# A nanobody against a Cytophagales monooxygenase

A tryptophan on a helix is the landmark of this site, with leucines, a methionine and several charged side chains around it. The target is an antibiotic biosynthesis monooxygenase from Cytophagales, or possibly one domain of it, and the binder is a nanobody of 126 residues. Every structure and binding effect described here comes from calculation, with none measured.

Target sequence: MSIQVFTVASLEAKEGKLEELKQILVGLAEKTRQEKGNIEYLIIEDPSKPHSLFSIEKWENEEAESKHWKTPHLKDTLAKAEGLLAGEPTMHINKGNLLF

Starting nanobody: QVQLQESGGGLVAAGGSLRLSCAASGNNISNYAMGWYRQAPGKERELVASILSPEDTNYADSVKGRFTISRDNAKNTVYLAMASLKPEDTAVYYCAAFSRYAFLLGRPTPDKVSYWGQGTQVTVSS

This is the structural model for those sequences.
Amino acid sequence: MSIQVFTVASLEAKEGKLEELKQILVGLAEKTRQEKGNIEYLIIEDPSKPHSLFSIEKWENEEAESKHWKTPHLKDTLAKAEGLLAGEPTMHINKGNLLF
Amino acid sequence: QVQLQESGGGLVAAGGSLRLSCAASGNNISNYAMGWYRQAPGKERELVASILSPEDTNYADSVKGRFTISRDNAKNTVYLAMASLKPEDTAVYYCAAFSRYAFLLGRPTPDKVSYWGQGTQVTVSS
């Protein structure tokens, strides 16, 4: 069995920057879904957290997730996002065998 | 919320070695990039080493070849092995946790650090 990777990330936009952050994260998701081994890459918002955006990610294995962190589109997106963020993003990463 | 506690500092003769440890609690360090910073008297706090994974590490030029950062996610602990110590390595050393994104963008400045330890003194005598 391969070890799959499941990630939730949280990003908070500066006042007035939420729509711009949405646009660049959606663009990131579109490119990321083309990567070999990306199973899911969702960008969502929670109406109860008006300046926050979240990614929900699933990767076929650790190699695919590791390669994602070396892609130009991730690095380029993060550089563009740096001026839009109110604070440091958070992540929760789980690795394991999928049971169902 | 991460709590970080350093240990392993002390007084050592030039040319000697020390191993710093940083025990984390409150959250899993696997969610973060980790680093060691140091601050000598009258100087700004500077990044010494940072680590995302065993294969993704960065070092300040002044410590390359002498210091090794490592992490043990199962023990929720980060280490700094210091060898060939010099008097100019004398400083308070701080364990730090910061986003994996900040690691990817380069060597994060202190304002990008999410959590700091309280620091441990390393003194290298000539």
């Amino acid at each position: 069995m391969s070890i799959q990777v499941f990630t939730v990330a949280s990003l908070e936009a500066k006042e007035g920057k939420l729509e711009e952050l949405k646009q660049i994260l959606v663009g990131l998701a579109e490119k990321t879904r083309q990567e070999k081994g990306n199973i899911e890459y969702l960008i969502i918002e929670d109406p109860s957290k008006p300046h926050s955006l979240f990614s929900i990610e699933k990767w076929e294995n650790e190699e695919a997730e590791s390669k994602h962190w070396k892609t130009p589109h991730l690095k380029d997106t993060l550089a563009k996002a740096e001026g839009l963020l109110a604070g440091e993003p958070t992540m929760h990463i789980n690795k394991g065998n999928l049971l169902f | 919320q991460v709590q970080l506690q350093e240990s392993g500092g002390g007084l050592v003769a030039a040319g000697g070695s020390l191993r710093l440890s940083c025990a984390a609690s409150g959250n899993n360090i696997s969610n973060y990039a980790m680093g060691w910073y140091r601050q000598a008297p009258g100087k700004e706090r500077e990044l010494v080493a940072s680590i995302l994974s065993p294969e993704d590490t960065n070092y300040a030029d002044s410590v390359k070849g002498r210091f090794t950062i490592s992490r043990d996610n199962a023990k929720n602990t980060v280490y700094l092995a210091m060898a060939s110590l010099k008097p100019e390595d004398t400083a308070v050393y701080y364990c730090a946790a910061f986003s994996r994104y900040a690691f990817l963008l380069g060597r994060p400045t202190p304002d990008k650090v999410s959590y700091w330890g309280q620091g441990t003194q390393v003194t290298v005598s000539s």

Numbering runs sequentially along each chain rather than following an antibody scheme. Substitutions are always in the binder, and each design is made from and compared with the incumbent, the best design so far.

At the start, the binder's CDR3 supplies most of the interface. Its Arg100, Tyr101 and Leu104 gather around the target's Trp69, Leu105 rests on the target's Leu78 and Ala79, and Lys112 pairs with the target's Glu88. In CDR1, Asn31 reaches a target strand at Met91, His92 and Ile93.

## CDR3 on the helical face

Arginine 100 to lysine, with leucine 105 to isoleucine, is computed to be strongly unfavorable. Arg100 forms a salt bridge with the target's Glu65 and lies across Trp69, Met91 and Ile93, whereas the variant cannot be placed reliably. Charge and hydrophobicity are conserved, so shape may matter at either position. The starting design stays.

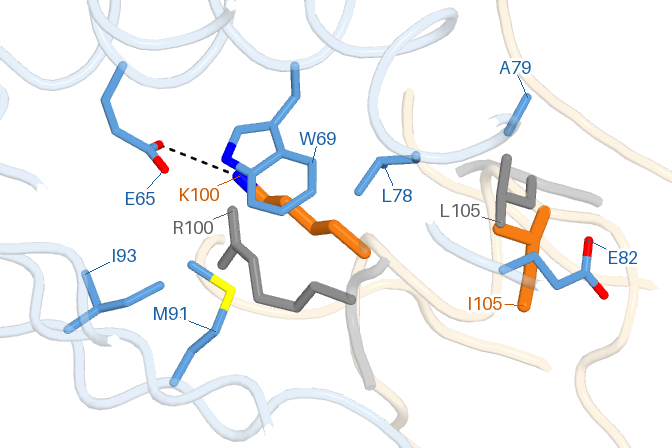
Arginine 100 to lysine and leucine 105 to isoleucine near the target's Glu65, Trp69 and Leu78, with old side chains gray, new ones orange and target residues blue. The close-ups each come from a single predicted structure, whose polar contacts are dashed; the discussion ignores those that don't recur across predictions.

Tyrosine 101 to proline and leucine 104 to glutamine are together predicted to be harmless, though no advance, and are not kept. Pro101 retains the target's Trp69, Leu78 and Pro89 but loses Met91. Gln104 holds only Trp69, giving up Leu74, Lys75 and Leu78, and the binder's Leu105 leaves Ala79. The contacts do not explain why this costs so little.

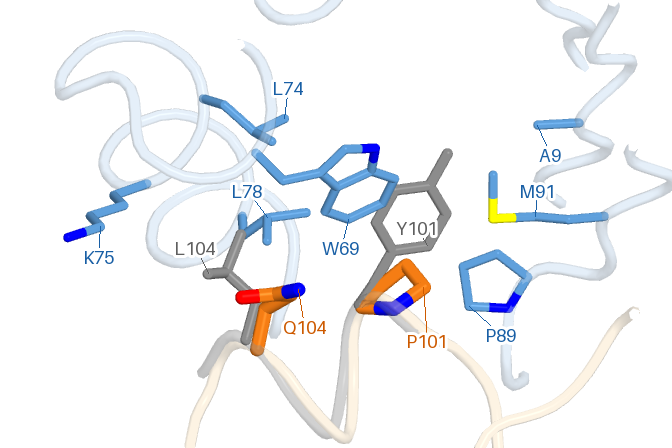
Tyrosine 101 to proline and leucine 104 to glutamine beside the target's Trp69, Leu78 and Pro89.

Serine 99 to glycine with leucine 105 to phenylalanine is predicted to be very harmful, and no dependable complex emerges. Ser99 only grazes the target's Glu88 and Pro89 beforehand. Glycine may loosen the loop, or phenylalanine may be too bulky for the spot on Leu78 and Ala79.

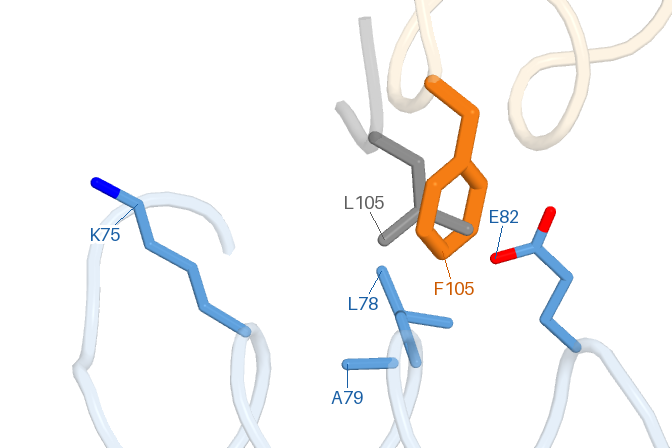
Leucine 105 to phenylalanine by the target's Leu78, Ala79 and Glu82.

## CDR2 and CDR3 around Trp69 and Lys70

Glutamate 55 to aspartate plus aspartate 56 to phenylalanine is computed to be favorable. Neither original residue holds a steady contact. Now Asp55 forms a salt bridge with the target's Lys70, Phe56 lies against that same lysine, and the binder's Leu105 also reaches Glu82. Lysine offers a charged tip on a hydrocarbon stem, so an acid and a ring plausibly suit it together. This design becomes the incumbent.

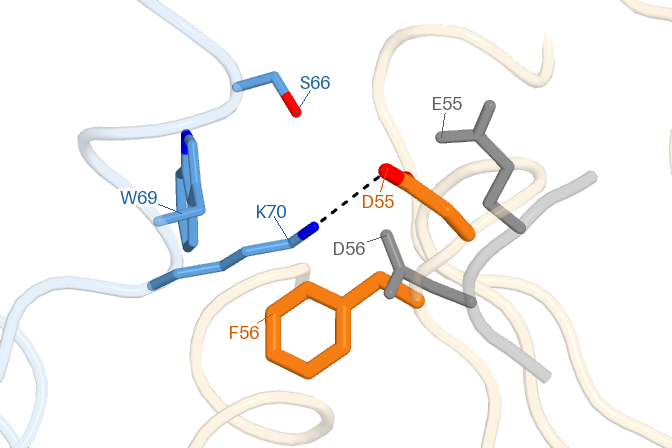
Glutamate 55 to aspartate and aspartate 56 to phenylalanine near the target's Ser66, Trp69 and Lys70.

The next design, phenylalanine 56 to tyrosine and leucine 104 to arginine, is computed to be about neutral and is not carried forward. Tyr56 touches the target's Trp69 as well as Lys70. Arg104 hydrogen-bonds to the backbone of Trp69, Lys70 and Thr71, but loses Leu74 and brings its positive charge close to Lys75, while the binder's Leu105 leaves Glu82. Gains and costs may cancel.

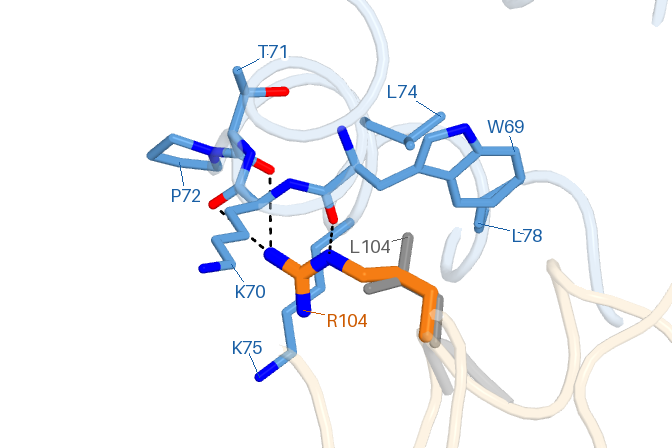
Leucine 104 to arginine among the target's Trp69, Lys70, Thr71 and Lys75.

Changing phenylalanine 56 to lysine and leucine 104 to phenylalanine is predicted to be severely harmful. The binding geometry becomes uncertain. Lys56 could repel the target's Lys70, and a rigid ring at 104 might not fit between Trp69 and Leu78, where more flexible side chains are tolerated.

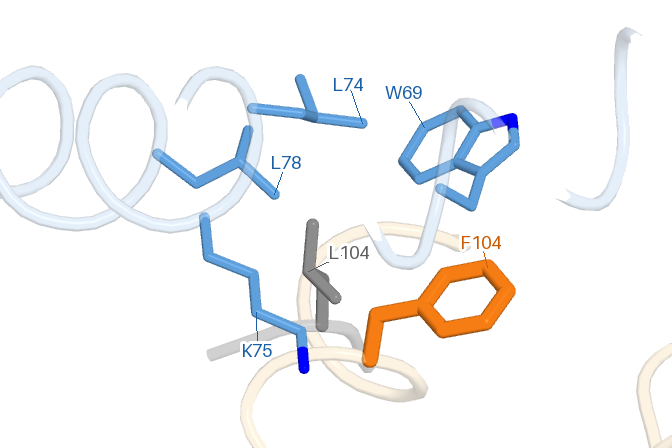
Leucine 104 to phenylalanine beside the target's Trp69, Leu74, Lys75 and Leu78.

## CDR3 from Glu65 across to Leu78

Serine 30 to arginine with arginine 100 to threonine is computed to be highly unfavorable. Arg30 merely brushes the target's Ile93 and Lys95. Thr100 keeps only Met91, and the binder's Tyr101 shifts from Trp69 and Met91 toward Leu85 and Glu88. Losing the Glu65 salt bridge is a likely cost, which a new hydrogen bond from the binder's Asp55 to Ser66 does not make up.

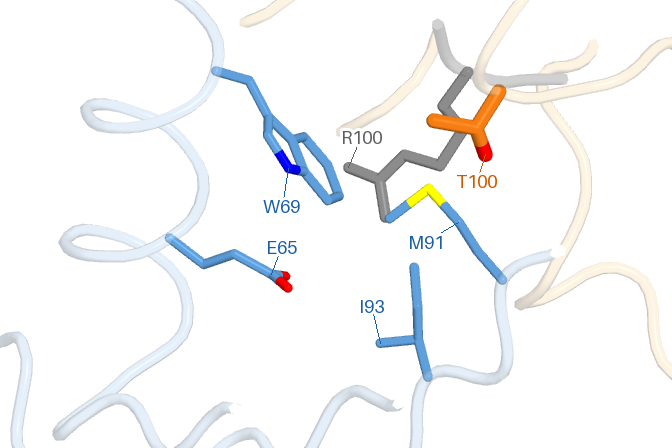
Arginine 100 to threonine near the target's Glu65, Trp69, Met91 and Ile93.

Serine 99 to glycine and arginine 100 to histidine are also predicted to be very harmful. Gly99 lacks the hydrogen bond to the target's Glu88 that serine makes in this incumbent. His100 still meets Trp69 and Met91, but, being shorter and mostly uncharged, it forms no bridge to Glu65. The binder's Leu104 and Leu105 also lose Lys75 and Ala79, respectively.

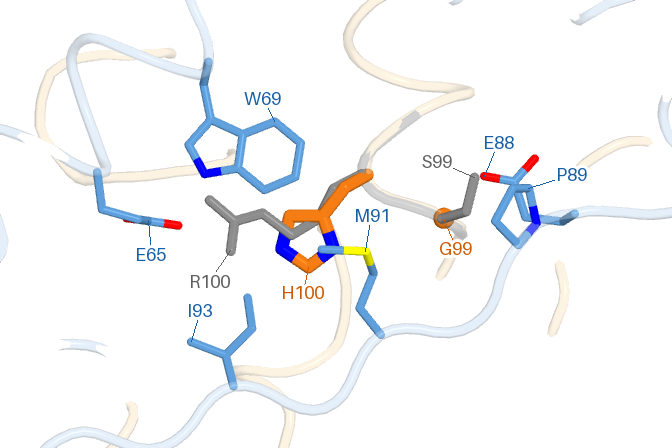
Serine 99 to glycine and arginine 100 to histidine with the target's Glu65, Trp69 and Glu88.

With serine 99 to valine and arginine 100 to serine, the result is computed to be strongly unfavorable. There is no trustworthy placement to inspect, but valine has no hydroxyl for the target's Glu88, and serine has neither arginine's reach nor its charge for Glu65.

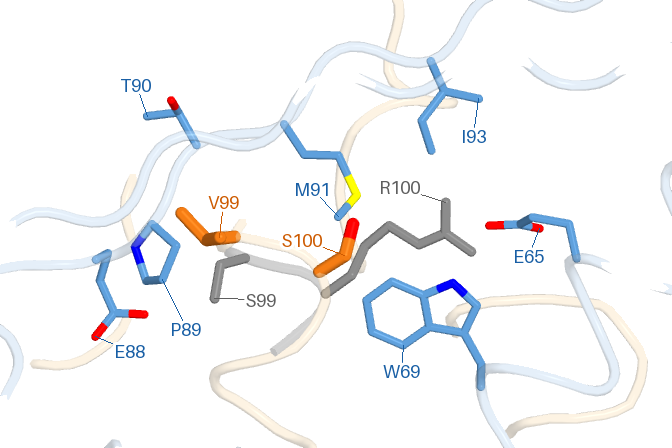
Serine 99 to valine and arginine 100 to serine, laid onto the earlier design's pose, near the target's Glu65, Trp69 and Glu88.

Arginine 100 to lysine and leucine 105 to isoleucine, now tried with Asp55 and Phe56 present, are again predicted to be very harmful. The complex remains unresolved, so the added hold on the target's Lys70 does not rescue this pair.

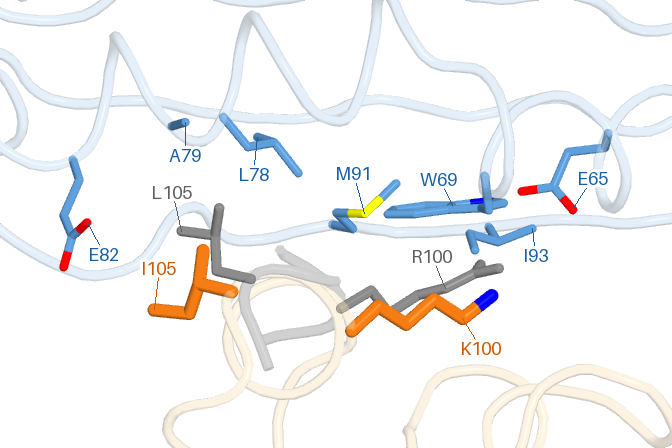
Arginine 100 to lysine and leucine 105 to isoleucine near the target's Glu65, Trp69, Leu78 and Glu82.

Returning aspartate 55 to glutamate while changing leucine 105 to threonine is computed to be heavily unfavorable, again without a reliable complex. The starting design tolerates Glu55, so suspicion falls more on threonine, a small, polar substitute for a leucine that covers the target's Leu78, Ala79 and Glu82.

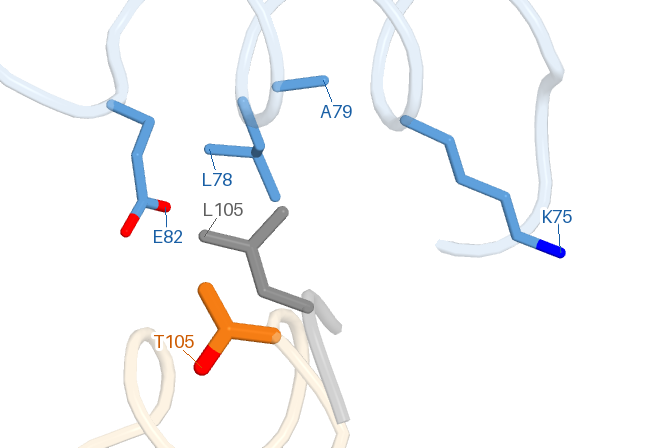
Leucine 105 to threonine by the target's Leu78, Ala79 and Glu82.

## The strand and the Glu88 loop

Arginine 100 to leucine with alanine 102 to leucine is predicted to be severely harmful. Leu100 keeps the target's Trp69 and Met91 but loses Glu65 and Ile93, while Leu102 sits against Glu88, which alanine only skims. The binder's Asn31 loses its hydrogen bond to the Ile93 backbone, and Tyr101 leaves Trp69 and Met91. Hydrophobic contact alone seems a poor replacement for arginine.

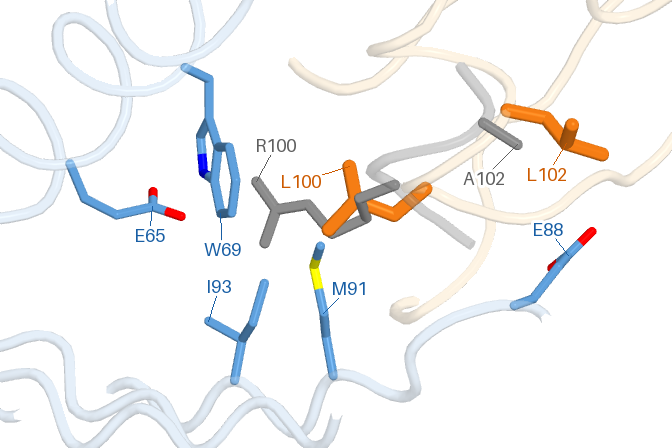
Arginine 100 to leucine and alanine 102 to leucine near the target's Glu65, Trp69 and Glu88.

Asparagine 31 to glycine and serine 99 to phenylalanine are together computed to be very unfavorable. Gly31 gives up the target's Met91 and His92 and the hydrogen bond to the Ile93 backbone, which may unfasten CDR1 from the strand. Phe99 lies on Glu88 and Pro89, and the binder's Tyr101 moves off Trp69 and Met91 to hydrogen-bond with Glu88 in serine's place.

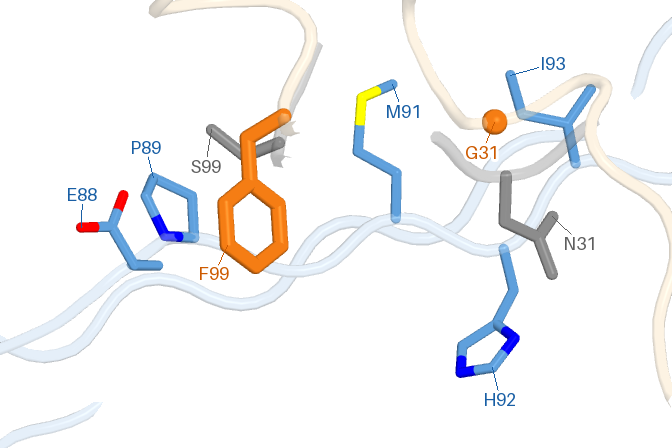
Asparagine 31 to glycine and serine 99 to phenylalanine along the target's Glu88, Pro89, His92 and Ile93.

Leucine 52 to isoleucine plus lysine 112 to tyrosine is predicted to be harmful, though less so. Ile52 retains only a glancing touch where leucine rests on the target's Trp69. Tyr112 makes no steady contact, so the Glu88 salt bridge goes, although the binder's Arg107 gains one with Glu82. Either loss could matter.

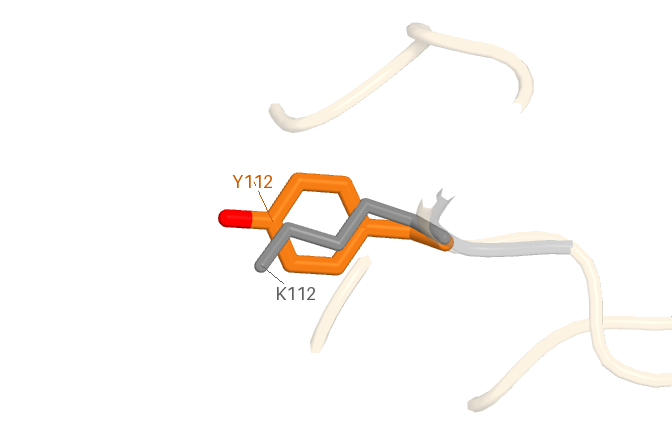
Lysine 112 to tyrosine, with the old binder laid onto the new pose and no target residue near enough to draw.

Alanine 102 to tryptophan with lysine 112 to arginine is computed to be favorable, and both substitutions enter the incumbent. Trp102 hydrogen-bonds to the target's Glu88, while Arg112 hardly reaches it and the binder's Ser99 loses its bond there. The indole, broad and able to donate a hydrogen bond, may compensate. The binder's Arg107 bridges to Glu82, and Tyr101 trades Trp69 and Met91 for Leu85, so that shift alone is unlikely to explain the earlier setbacks.

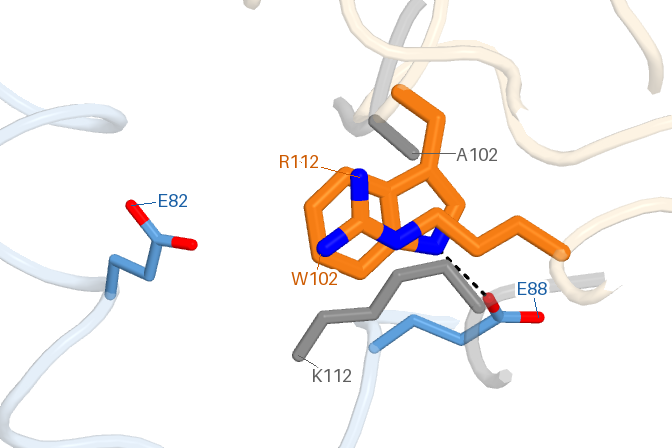
Alanine 102 to tryptophan and lysine 112 to arginine with the target's Glu82 and Glu88.

## The edges at Ile93 and Glu82

Serine 30 to isoleucine and arginine 107 to lysine are predicted to be helpful, giving a new incumbent. Where serine just grazes the target's Ile93, Ile30 nestles against both Ile93 and Lys95, plausibly burying more nonpolar surface. Lys107 preserves the Glu82 salt bridge. The binder's Tyr101 gains a hydrogen bond to the Glu82 backbone and Leu104 gains contact with Leu78, while Arg100 leaves Ile93.

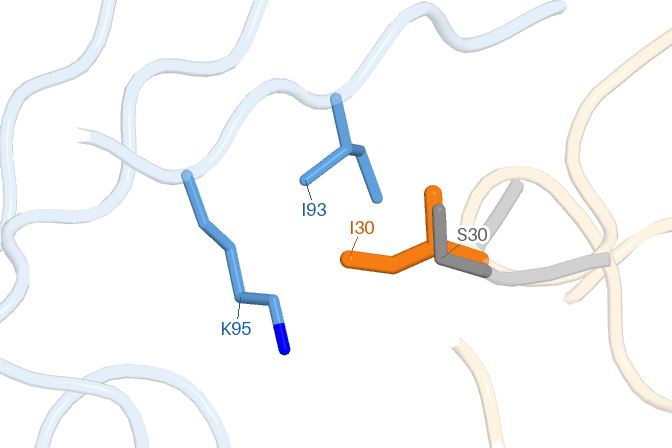
Serine 30 to isoleucine beside the target's Ile93 and Lys95.

Isoleucine 30 to asparagine with tyrosine 101 to glutamate is computed to be unfavorable. Asn30 exchanges nonpolar contact for a hydrogen bond to the target's Lys95. Glu101 touches Trp69, Leu78 and Pro89 but loses Leu85 and the bond to the Glu82 backbone, and the binder's Trp102 no longer hydrogen-bonds to Glu88. A negative charge in this largely hydrophobic patch may be costly.

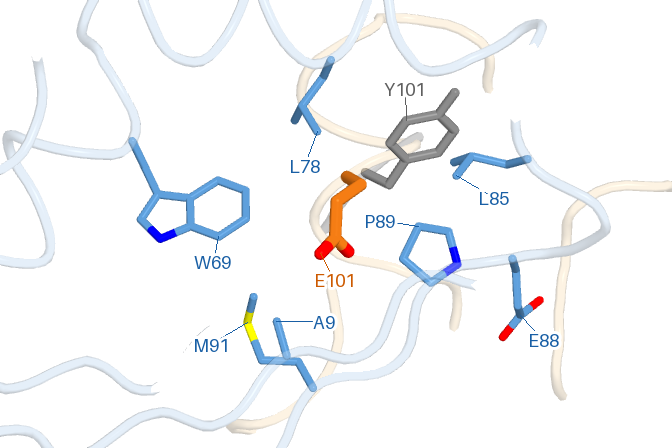
Tyrosine 101 to glutamate among the target's Trp69, Leu78, Leu85 and Pro89.

## The whole interface

The best design carries Ile30, Asp55, Phe56, Trp102, Lys107 and Arg112. It is computed to be far more favorable than the start, with a confidently modelled interface.

Final nanobody: QVQLQESGGGLVAAGGSLRLSCAASGNNIINYAMGWYRQAPGKERELVASILSPDFTNYADSVKGRFTISRDNAKNTVYLAMASLKPEDTAVYYCAAFSRYWFLLGKPTPDRVSYWGQGTQVTVSS

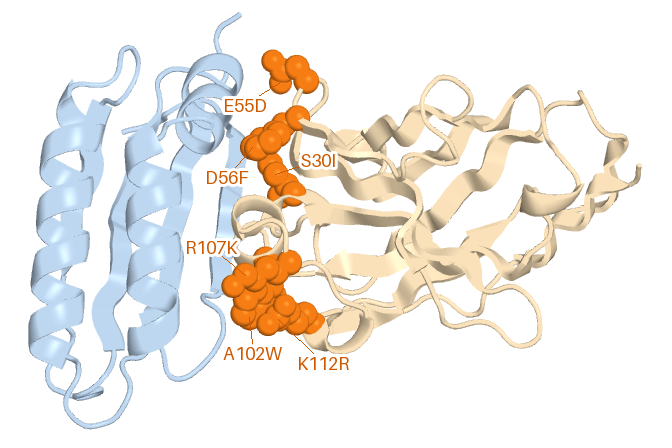
The final complex, with the target pale blue, the binder pale orange and side chains that differ from the start as orange spheres.

Because substitutions come in pairs, credit for any single one remains an inference. The predictions favor a binder with arginine at 100, bridging to the target's Glu65 while lying on Trp69 and Met91, and leucine at 105 on the target's Leu78 and Ala79. Every design replacing either is predicted to be much worse, even with conservative substitutions.

Around that core, they favor an acid at binder position 55 and an aromatic ring at 56 for the target's Lys70, with Leu52 against Trp69. On the strand, they favor the binder's Asn31 for the Ile93 backbone and a hydrophobic side chain at 30. The target's Glu88 suits hydrogen-bond donors such as Trp102, and its Glu82 a positive charge at 107. Binder positions 101 and 104 allow some variation, although tyrosine and leucine remain in the best design. The predictions argue against replacing the binder's Ser99 and against glycine at 31, lysine at 56, glutamate at 101 or phenylalanine at 104.